User: The target is a MmcQ/YjbR family DNA-binding protein from a Patescibacteria bacterium.

Target sequence: MTLTSLIDYAMDRPGSSQDFPFDQETMVIRVGGKIFLLTNVTRWQDGEAHVNLKCDPARAIQLHEAFSSITPGYHMNKKHWNTVLVDEGELSDDEIFAMVDDSYRLVADSLTKKLKTELGMV

Starting nanobody sequence, numbered sequentially rather than by an antibody scheme: QVQLQESGGGLVQAGGSLRLSCAASGRNESIVEAGWFRQAPGTEREFVAAILVGGGSEYYADSVKGRFTISIDKAKNTVYLQMNSLKPEDTAVYYCAALIEDIDDLLSFYWGQGTQVTVSS

This is the structural model for those sequences.
């Protein structure tokens, strides 16, 4: 898994855009202005590559038990984000891409019907 | 509605120190990542420092490395910028910014109103 392949896959989702809210290191990918992917791009060079993705809470518990490379995200009081440790090699590219799809769908489903139409998603 | 409020700015002599605070208010939202930017008159806003809450990762602009330290108090939802060895070129309005997870578990980005820091020679 490379940073470029992750970005290309995520940006291929309808209505996706990328930006750096803190200028240099944290990249986010949004759908309809809402974040579905967050990663620190410099950590990919340091062997500490990780990506933060939205996840259903019940599914997140199962993933934490099944994979050491999946831990609770930044927010400890809300169990809706996972951190995926990419460089540990436990997860295939296809498994990580499936988690990107799930995060995208969860965030996209929160958008209004009008905004979905404007973005070509319906 | 979430608001970010900076405090701790002021006038200080070169070589001095200041500690800026940025408090997040609103519903019981949590800061995921926070940072500081600054803008001097007639210049573009520039990045100063940021901290990822869950990983403890900190990163700094080259111009402030070794002099400034960012930190967070999760219990208070407050971000700090400790500024040491201040120089006249550090004079600017300092803005807090944060990625905050709201009650719907969406991440949104917020800006503070700014606090003036003036470093005299």
């Amino acid at each position: 898994m490379t940073l470029t392949s992750l970005i290309d896959y995520a940006m291929d989702r309808p209505g996706s855009s990328q930006d750096f809210p803190f200028d240099q290191e944290t990249m986010v990918i949004r759908v309809g202005g809402k974040i579905f992917l967050l990663t620190n791009v410099t950590r990919w060079q340091d062997g500490e590559a990780h990506v933060n993705l939205k996840c259903d809470p019940a599914r997140a518990i199962q993933l934490h038990e099944a994979f050491s490379s999946i831990t609770p995200g930044y927010h400890m009081n809300k169990k809706h984000w996972n951190t995926v440790l990419v460089d540990e090699g436990e997860l295939s590219d296809d498994e990580i891409f499936a988690m990107v799809d799930d995060s995208y769908r969860l965030v996209a489903d929160s958008l209004t019907k009008k905004l979905k139409t404007e973005l070509g998603m319906v | 509605q979430v608001q970010l409020q900076e405090s701790g700015g002021g006038l200080v002599q070169a070589g001095g120190s200041l500690r800026l605070s940025c408090a997040a208010s609103g519903r019981n939202e949590s800061i995921v990542e926070a940072g500081w930017f600054r803008q001097a008159p007639g210049t573009e806003r520039e990045f100063v420092a940021a901290i990822l809450v869950g990983g403890g990762s900190e990163y700094y602009a080259d111009s402030v490395k070794g002099r400034f330290t960012i930190s967070i108090d999760k219990a208070k939802n407050t971000v700090y910028l400790q500024m040491n060895s201040l120089k006249p070129e550090d004079t600017a309005v300092y803005y807090c910014a944060a990625l905050i997870e709201d009650i719907d578990d969406l991440l949104s980005f917020y800006w503070g109103q700014g606090t003036q820091v003036t470093v005299s020679s």

Reply: All structures and binding outcomes here are computational predictions, with nothing measured.

User: What happens with arginine in place of the binder's Leu52 and asparagine in place of its Leu99?

Reply: Leu52 in CDR2 grazes target Thr26 and Asn40, while Leu99 in CDR3 rests on target Phe22. The pair is predicted to be deleterious. No reliable pose emerges; losing hydrophobic surface may matter, but neither substitution can be blamed individually.

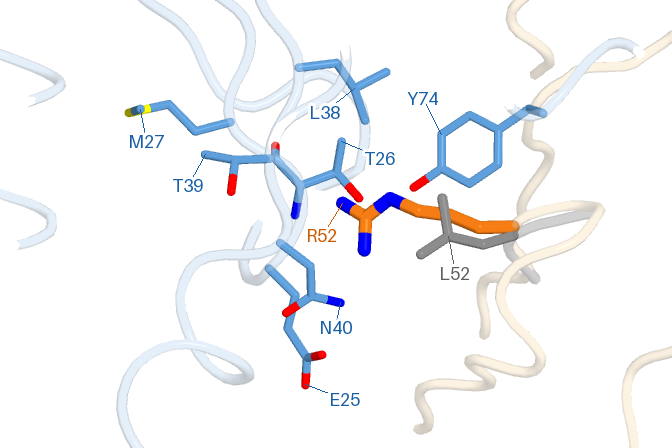
Arginine in place of Leu52, overlaid on the reference pose near target Thr26 and Asn40, with the old side chain gray, the new one orange and target residues blue. Dashes in these pictures mark polar contacts in a single prediction; the text follows the consensus of the predictions, so the two can differ.

User: And tyrosine in place of Glu33?

Reply: This CDR1 glutamate touches target Phe22 and Thr26, hydrogen-bonding to the latter. Predicted binding is weaker. The pose is uncertain, but a bulky ring may be unable to reproduce that bond.

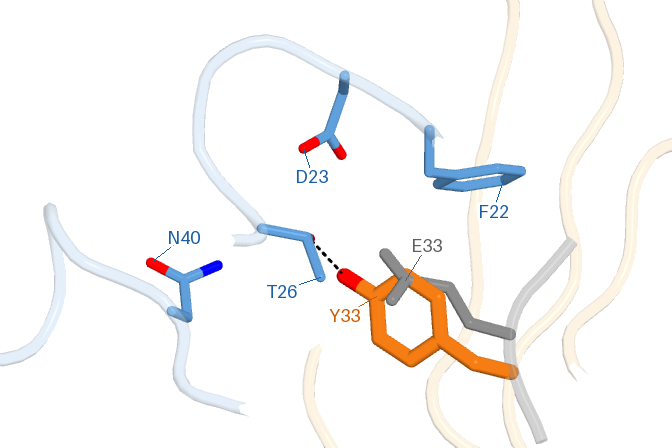
Tyrosine in place of Glu33, near target Phe22 and Thr26.

User: What about tryptophan in place of Leu99?

Reply: The leucine lies against target Phe22, and replacing it is expected to hurt. Without a dependable pose, crowding by the larger side chain is only a possible explanation.

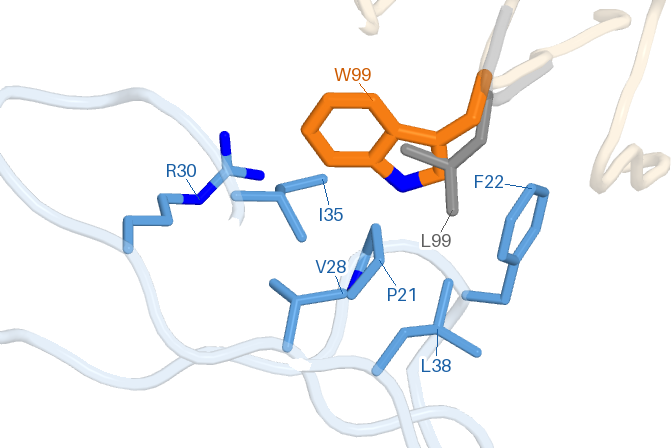
Tryptophan in place of Leu99, overlaid on the reference pose near target Pro21, Phe22 and Ile35.

User: Tryptophan in place of Phe109?

Reply: Phe109 in CDR3 sits against target Pro21 and Phe22. The substitution is predicted to be harmful. The variant cannot be placed reliably, though the double ring may be too large here.

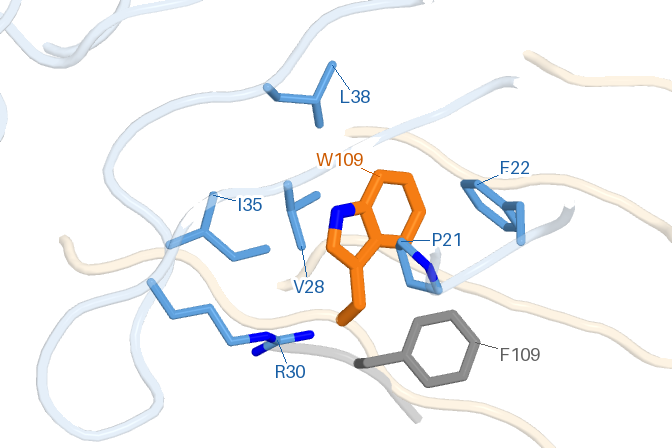
Tryptophan in place of Phe109, near target Pro21, Phe22 and Arg30.

User: How about isoleucine there instead?

Reply: Replacing the same ring, with its contacts to target Pro21 and Phe22, is predicted to be neutral. Isoleucine keeps both, suggesting that aromaticity is unnecessary. The starting design remains the reference.

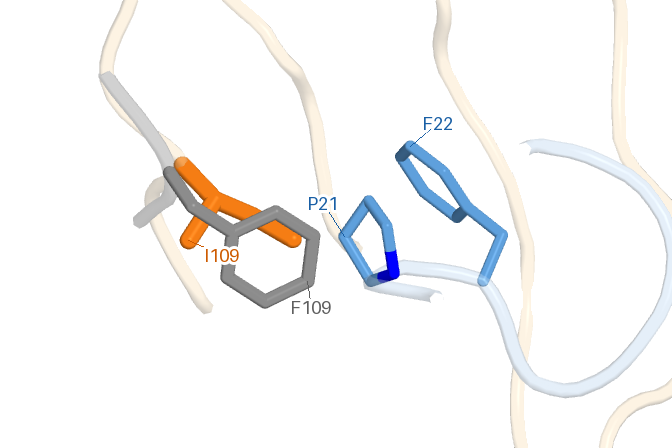
Isoleucine in place of Phe109, near target Pro21 and Phe22.

User: What does aspartate in place of Glu101 do?

Reply: Glu101 in CDR3 only brushes target His80 and Trp81. The substitution is predicted to be beneficial, and this variant becomes the reference. Asp101 meets target His75 as the pose shifts, and binder Asp105 trades target His80 for Lys79. With charge unchanged, the gain may reflect how the loop settles.

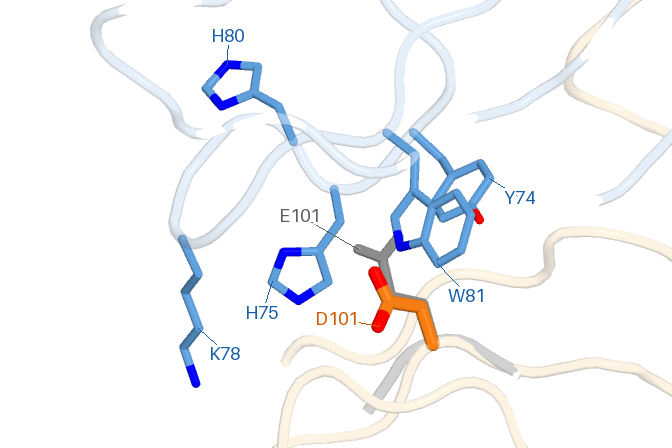
Aspartate in place of Glu101, near target His75, His80 and Trp81.

User: Leucine in place of Gly55, together with proline in place of Ala98?

Reply: Gly55 in CDR2 has no consistent target contact, and Ala98 in CDR3 hardly reaches target Phe22. Predicted binding is weaker, with no trustworthy pose. Either substitution could distort its loop by restricting the backbone.

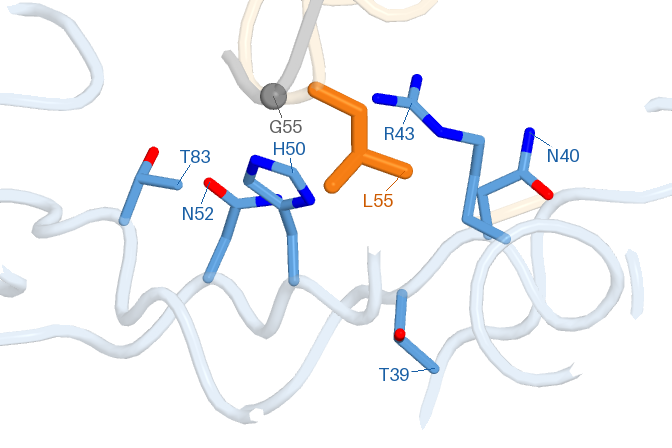
Leucine in place of Gly55, overlaid on the reference pose near target Asn40, His50 and Asn52.

User: And glycine in place of Asp105?

Reply: This CDR3 aspartate touches target Lys79 and holds target Lys54 through a salt bridge and a backbone hydrogen bond. Glycine is expected to help and joins the reference. In a shifted pose, its backbone bonds to target Lys54 and Trp81, while binder Asp101 bonds to the backbone of target Asn77. Glycine's flexibility may allow a fit worth more than the salt bridge.

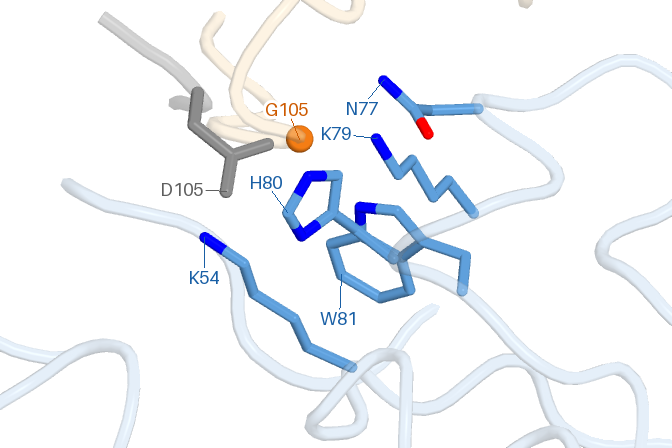
Glycine in place of Asp105, near target Lys54, Lys79 and Trp81.

User: What about arginine in place of Tyr59?

Reply: Tyr59 in CDR2 lies along target Gln24 and Glu25, hydrogen-bonding to Glu25. The substitution is predicted to be neutral and is not kept. Arginine touches target Glu25 and forms a salt bridge with Asp23, perhaps just offsetting the lost tyrosine contacts.

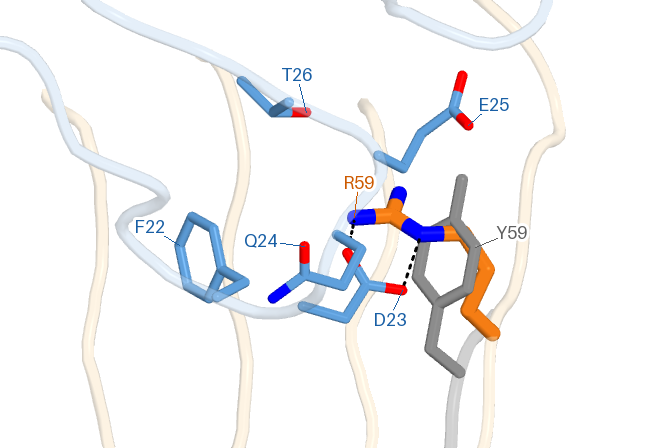
Arginine in place of Tyr59, near target Asp23, Gln24 and Glu25.

User: Tyrosine in place of the binder's Leu106?

Reply: This CDR3 leucine leans on target Lys34. Predicted binding is about the same, so the reference stands. Tyrosine contacts target Lys54 and Ser110 instead, apparently an even exchange.

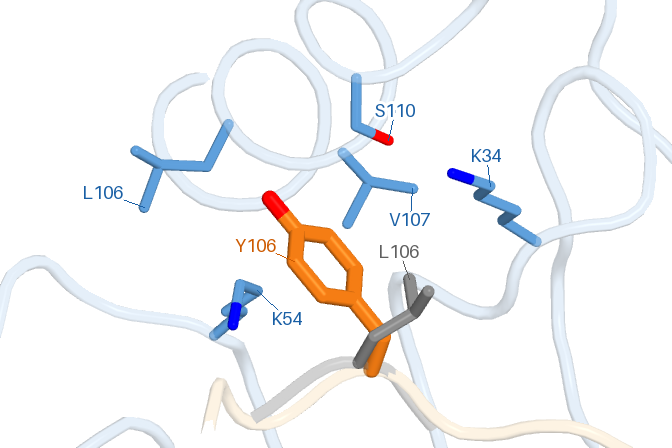
Tyrosine in place of binder Leu106, near target Lys34, Lys54 and Ser110.

User: What of valine in place of Leu107, plus isoleucine in place of Phe109?

Reply: Leu107 in CDR3 touches target Ile35 and Trp81 and pairs backbones with Ile35; Phe109 meets target Pro21 and Phe22. The pair is predicted to be helpful, and both enter the reference. Valine keeps leucine's contacts and adds target Met76, while Ile109 only skims target Pro21 and Arg30. Binder Leu52 and Val53 also reach target His75. Smaller side chains may permit closer seating. Isoleucine alone is predicted to be neutral in the starting design, which hints at valine, but no variant isolates it.

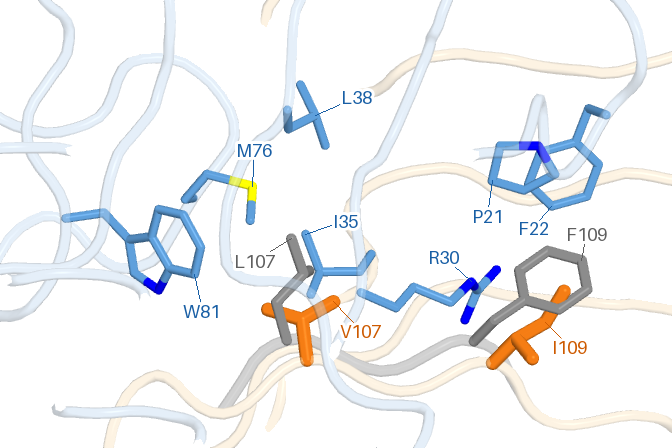
Valine in place of Leu107 and isoleucine in place of Phe109, near target Pro21, Ile35, Met76 and Trp81.

User: Methionine in place of Glu33?

Reply: The glutamate still touches target Phe22 and hydrogen-bonds to Thr26. Predicted binding is far weaker. Methionine touches both but loses the bond, and the pose shifts. Together with the tyrosine variant, this suggests that glutamate's polar tip helps position the binder.

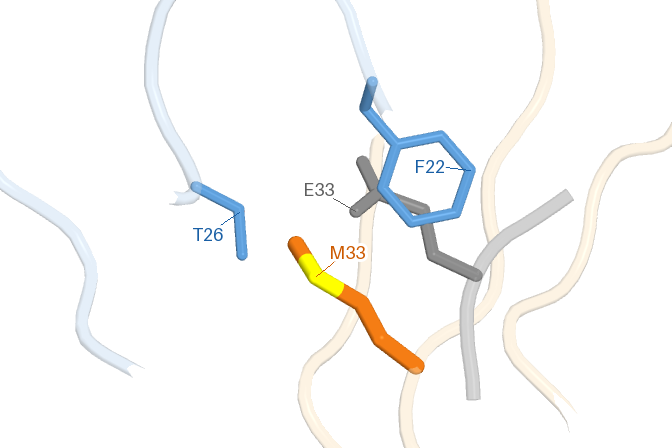
Methionine in place of Glu33, near target Phe22 and Thr26.

User: What if glutamate returns in place of Asp101?

Reply: Asp101 contacts target Asn77 and bonds to its backbone. The reversal is predicted to be harmless, though the reference keeps aspartate. Glutamate retains those contacts and adds target Met76 and Trp81, but backbone bonds to target Tyr74 and Asn77 disappear elsewhere. Aspartate's earlier advantage seems to depend on the surrounding sequence.

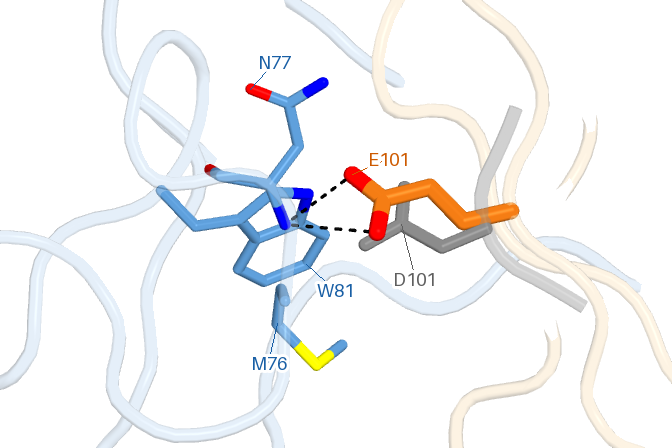
Glutamate in place of Asp101, near target Met76, Asn77 and Trp81.

User: Asparagine in place of the binder's Leu106?

Reply: The leucine now nestles among target Lys34, Lys54, Val107 and Ser110. Asparagine is expected to hurt. It hydrogen-bonds to target Lys54 but gives up the packing. Since tyrosine is tolerated in an earlier reference, nonpolar bulk probably matters here.

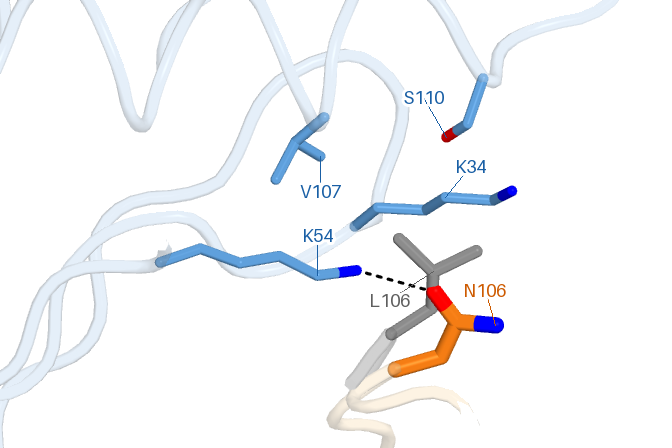
Asparagine in place of binder Leu106, near target Lys34, Lys54, Val107 and Ser110.

User: Aspartate in place of Ile103, with glutamate in place of Ser108?

Reply: Both are in CDR3: Ile103's backbone bonds to target Asn77 and His80, and Ser108 lightly contacts target Gly33 and Lys34. The pair is predicted to be strongly deleterious. Glu108 gains a salt bridge with target Lys34, but Asp103 loses the Asn77 bond, and binder Asp104 loses its bond to target His80. Extra charge may disturb this already acidic loop, though the two effects cannot be separated.

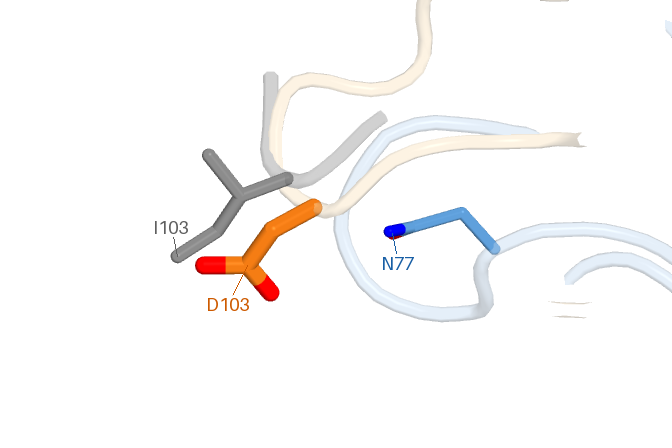
Aspartate in place of Ile103, near target Asn77.

User: And aspartate in place of Ile109?

Reply: Ile109 has only marginal contact with target Pro21 and Arg30. The substitution is predicted to be neutral, leaving the reference unchanged. A new salt bridge with target Arg30 may balance packing lost by binder Leu106 and Val107.

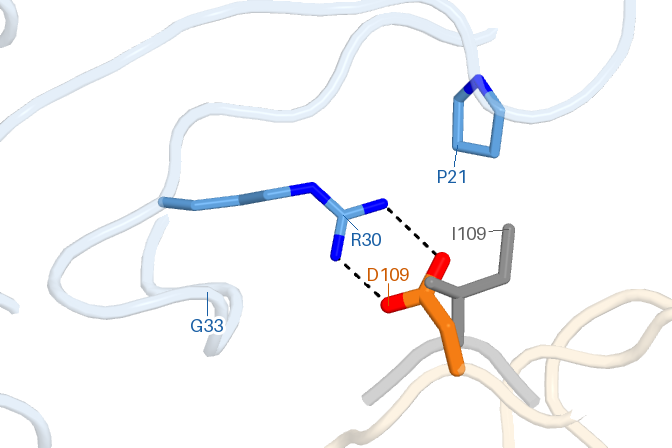
Aspartate in place of Ile109, near target Pro21 and Arg30.

User: Asparagine in place of Tyr59, with proline in place of binder Leu106?

Reply: Tyr59 engages target Gln24 and Glu25, and Leu106 occupies the patch around target Lys34 and Lys54. Predicted binding is much weaker, and no credible pose results. Lost packing or a proline-constrained backbone could contribute, in unknown shares.

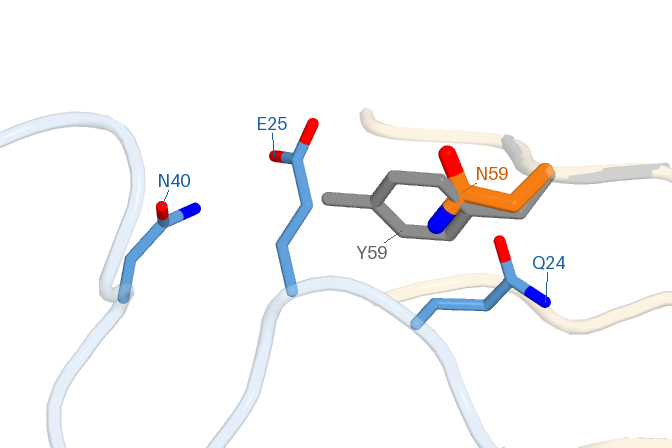
Asparagine in place of Tyr59, overlaid on the reference pose near target Gln24 and Glu25.

User: What about asparagine in place of Asp102?

Reply: This CDR3 aspartate bonds through its backbone to target Asn77. The substitution is predicted to be very harmful. Asparagine scarcely reaches Asn77, and binder Leu99 and Asp104 lose contacts with target Ile35 and His80, respectively. The carboxylate may support the loop's shape, but the contacts do not fully explain so large an effect.

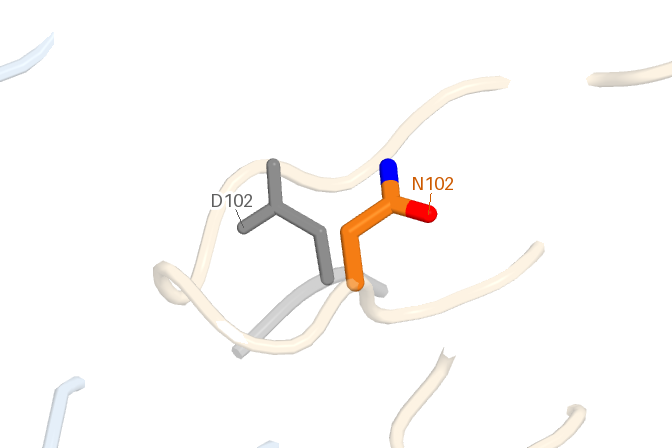
Asparagine in place of Asp102, with no target residue close enough to show.

User: Which design comes out best overall?

Reply: It is the reference carrying Asp101, Gly105, Val107 and Ile109, whose predicted binding is far stronger than the starting design's, with a confidently modelled interface.

Final sequence: QVQLQESGGGLVQAGGSLRLSCAASGRNESIVEAGWFRQAPGTEREFVAAILVGGGSEYYADSVKGRFTISIDKAKNTVYLQMNSLKPEDTAVYYCAALIDDIDGLVSIYWGQGTQVTVSS

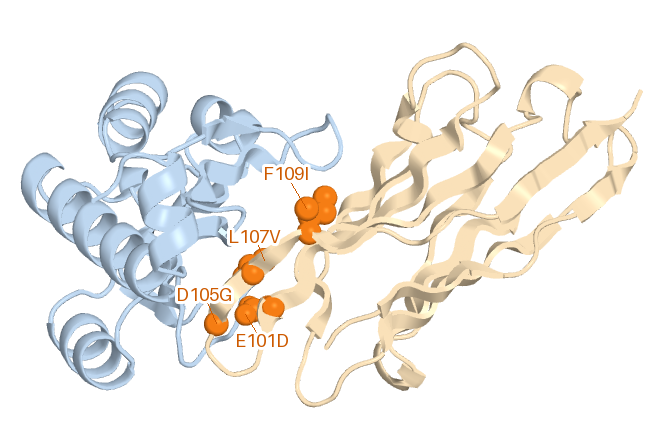
The final complex, with the target pale blue, the binder pale orange and side chains that differ from the start as orange spheres.

User: What does this target want from a binder?

Reply: The predictions favor a hydrophobic cradle for target Phe22, built from framework Phe37 and Phe47 with binder Ala50, Ala97 and Leu99. Beside it, they favor glutamate at binder position 33, bonded to target Thr26.

In CDR3, they favor backbone hydrogen bonds to target Lys54, Asn77, His80 and Trp81, with aspartate at 102 and glycine at 105. Binder position 106 suits a sizeable packing residue such as leucine or tyrosine, and 107 an aliphatic one against target Ile35, Met76 and Trp81. There is some latitude at binder positions 59, 101 and 109.

The predictions disfavor tryptophan at binder positions 99 and 109, tyrosine or methionine at 33, asparagine at 102 or 106, and acids added together at 103 and 108. New salt bridges bring no predicted net gain in these variants, so preserving packing and backbone fit appears to matter more.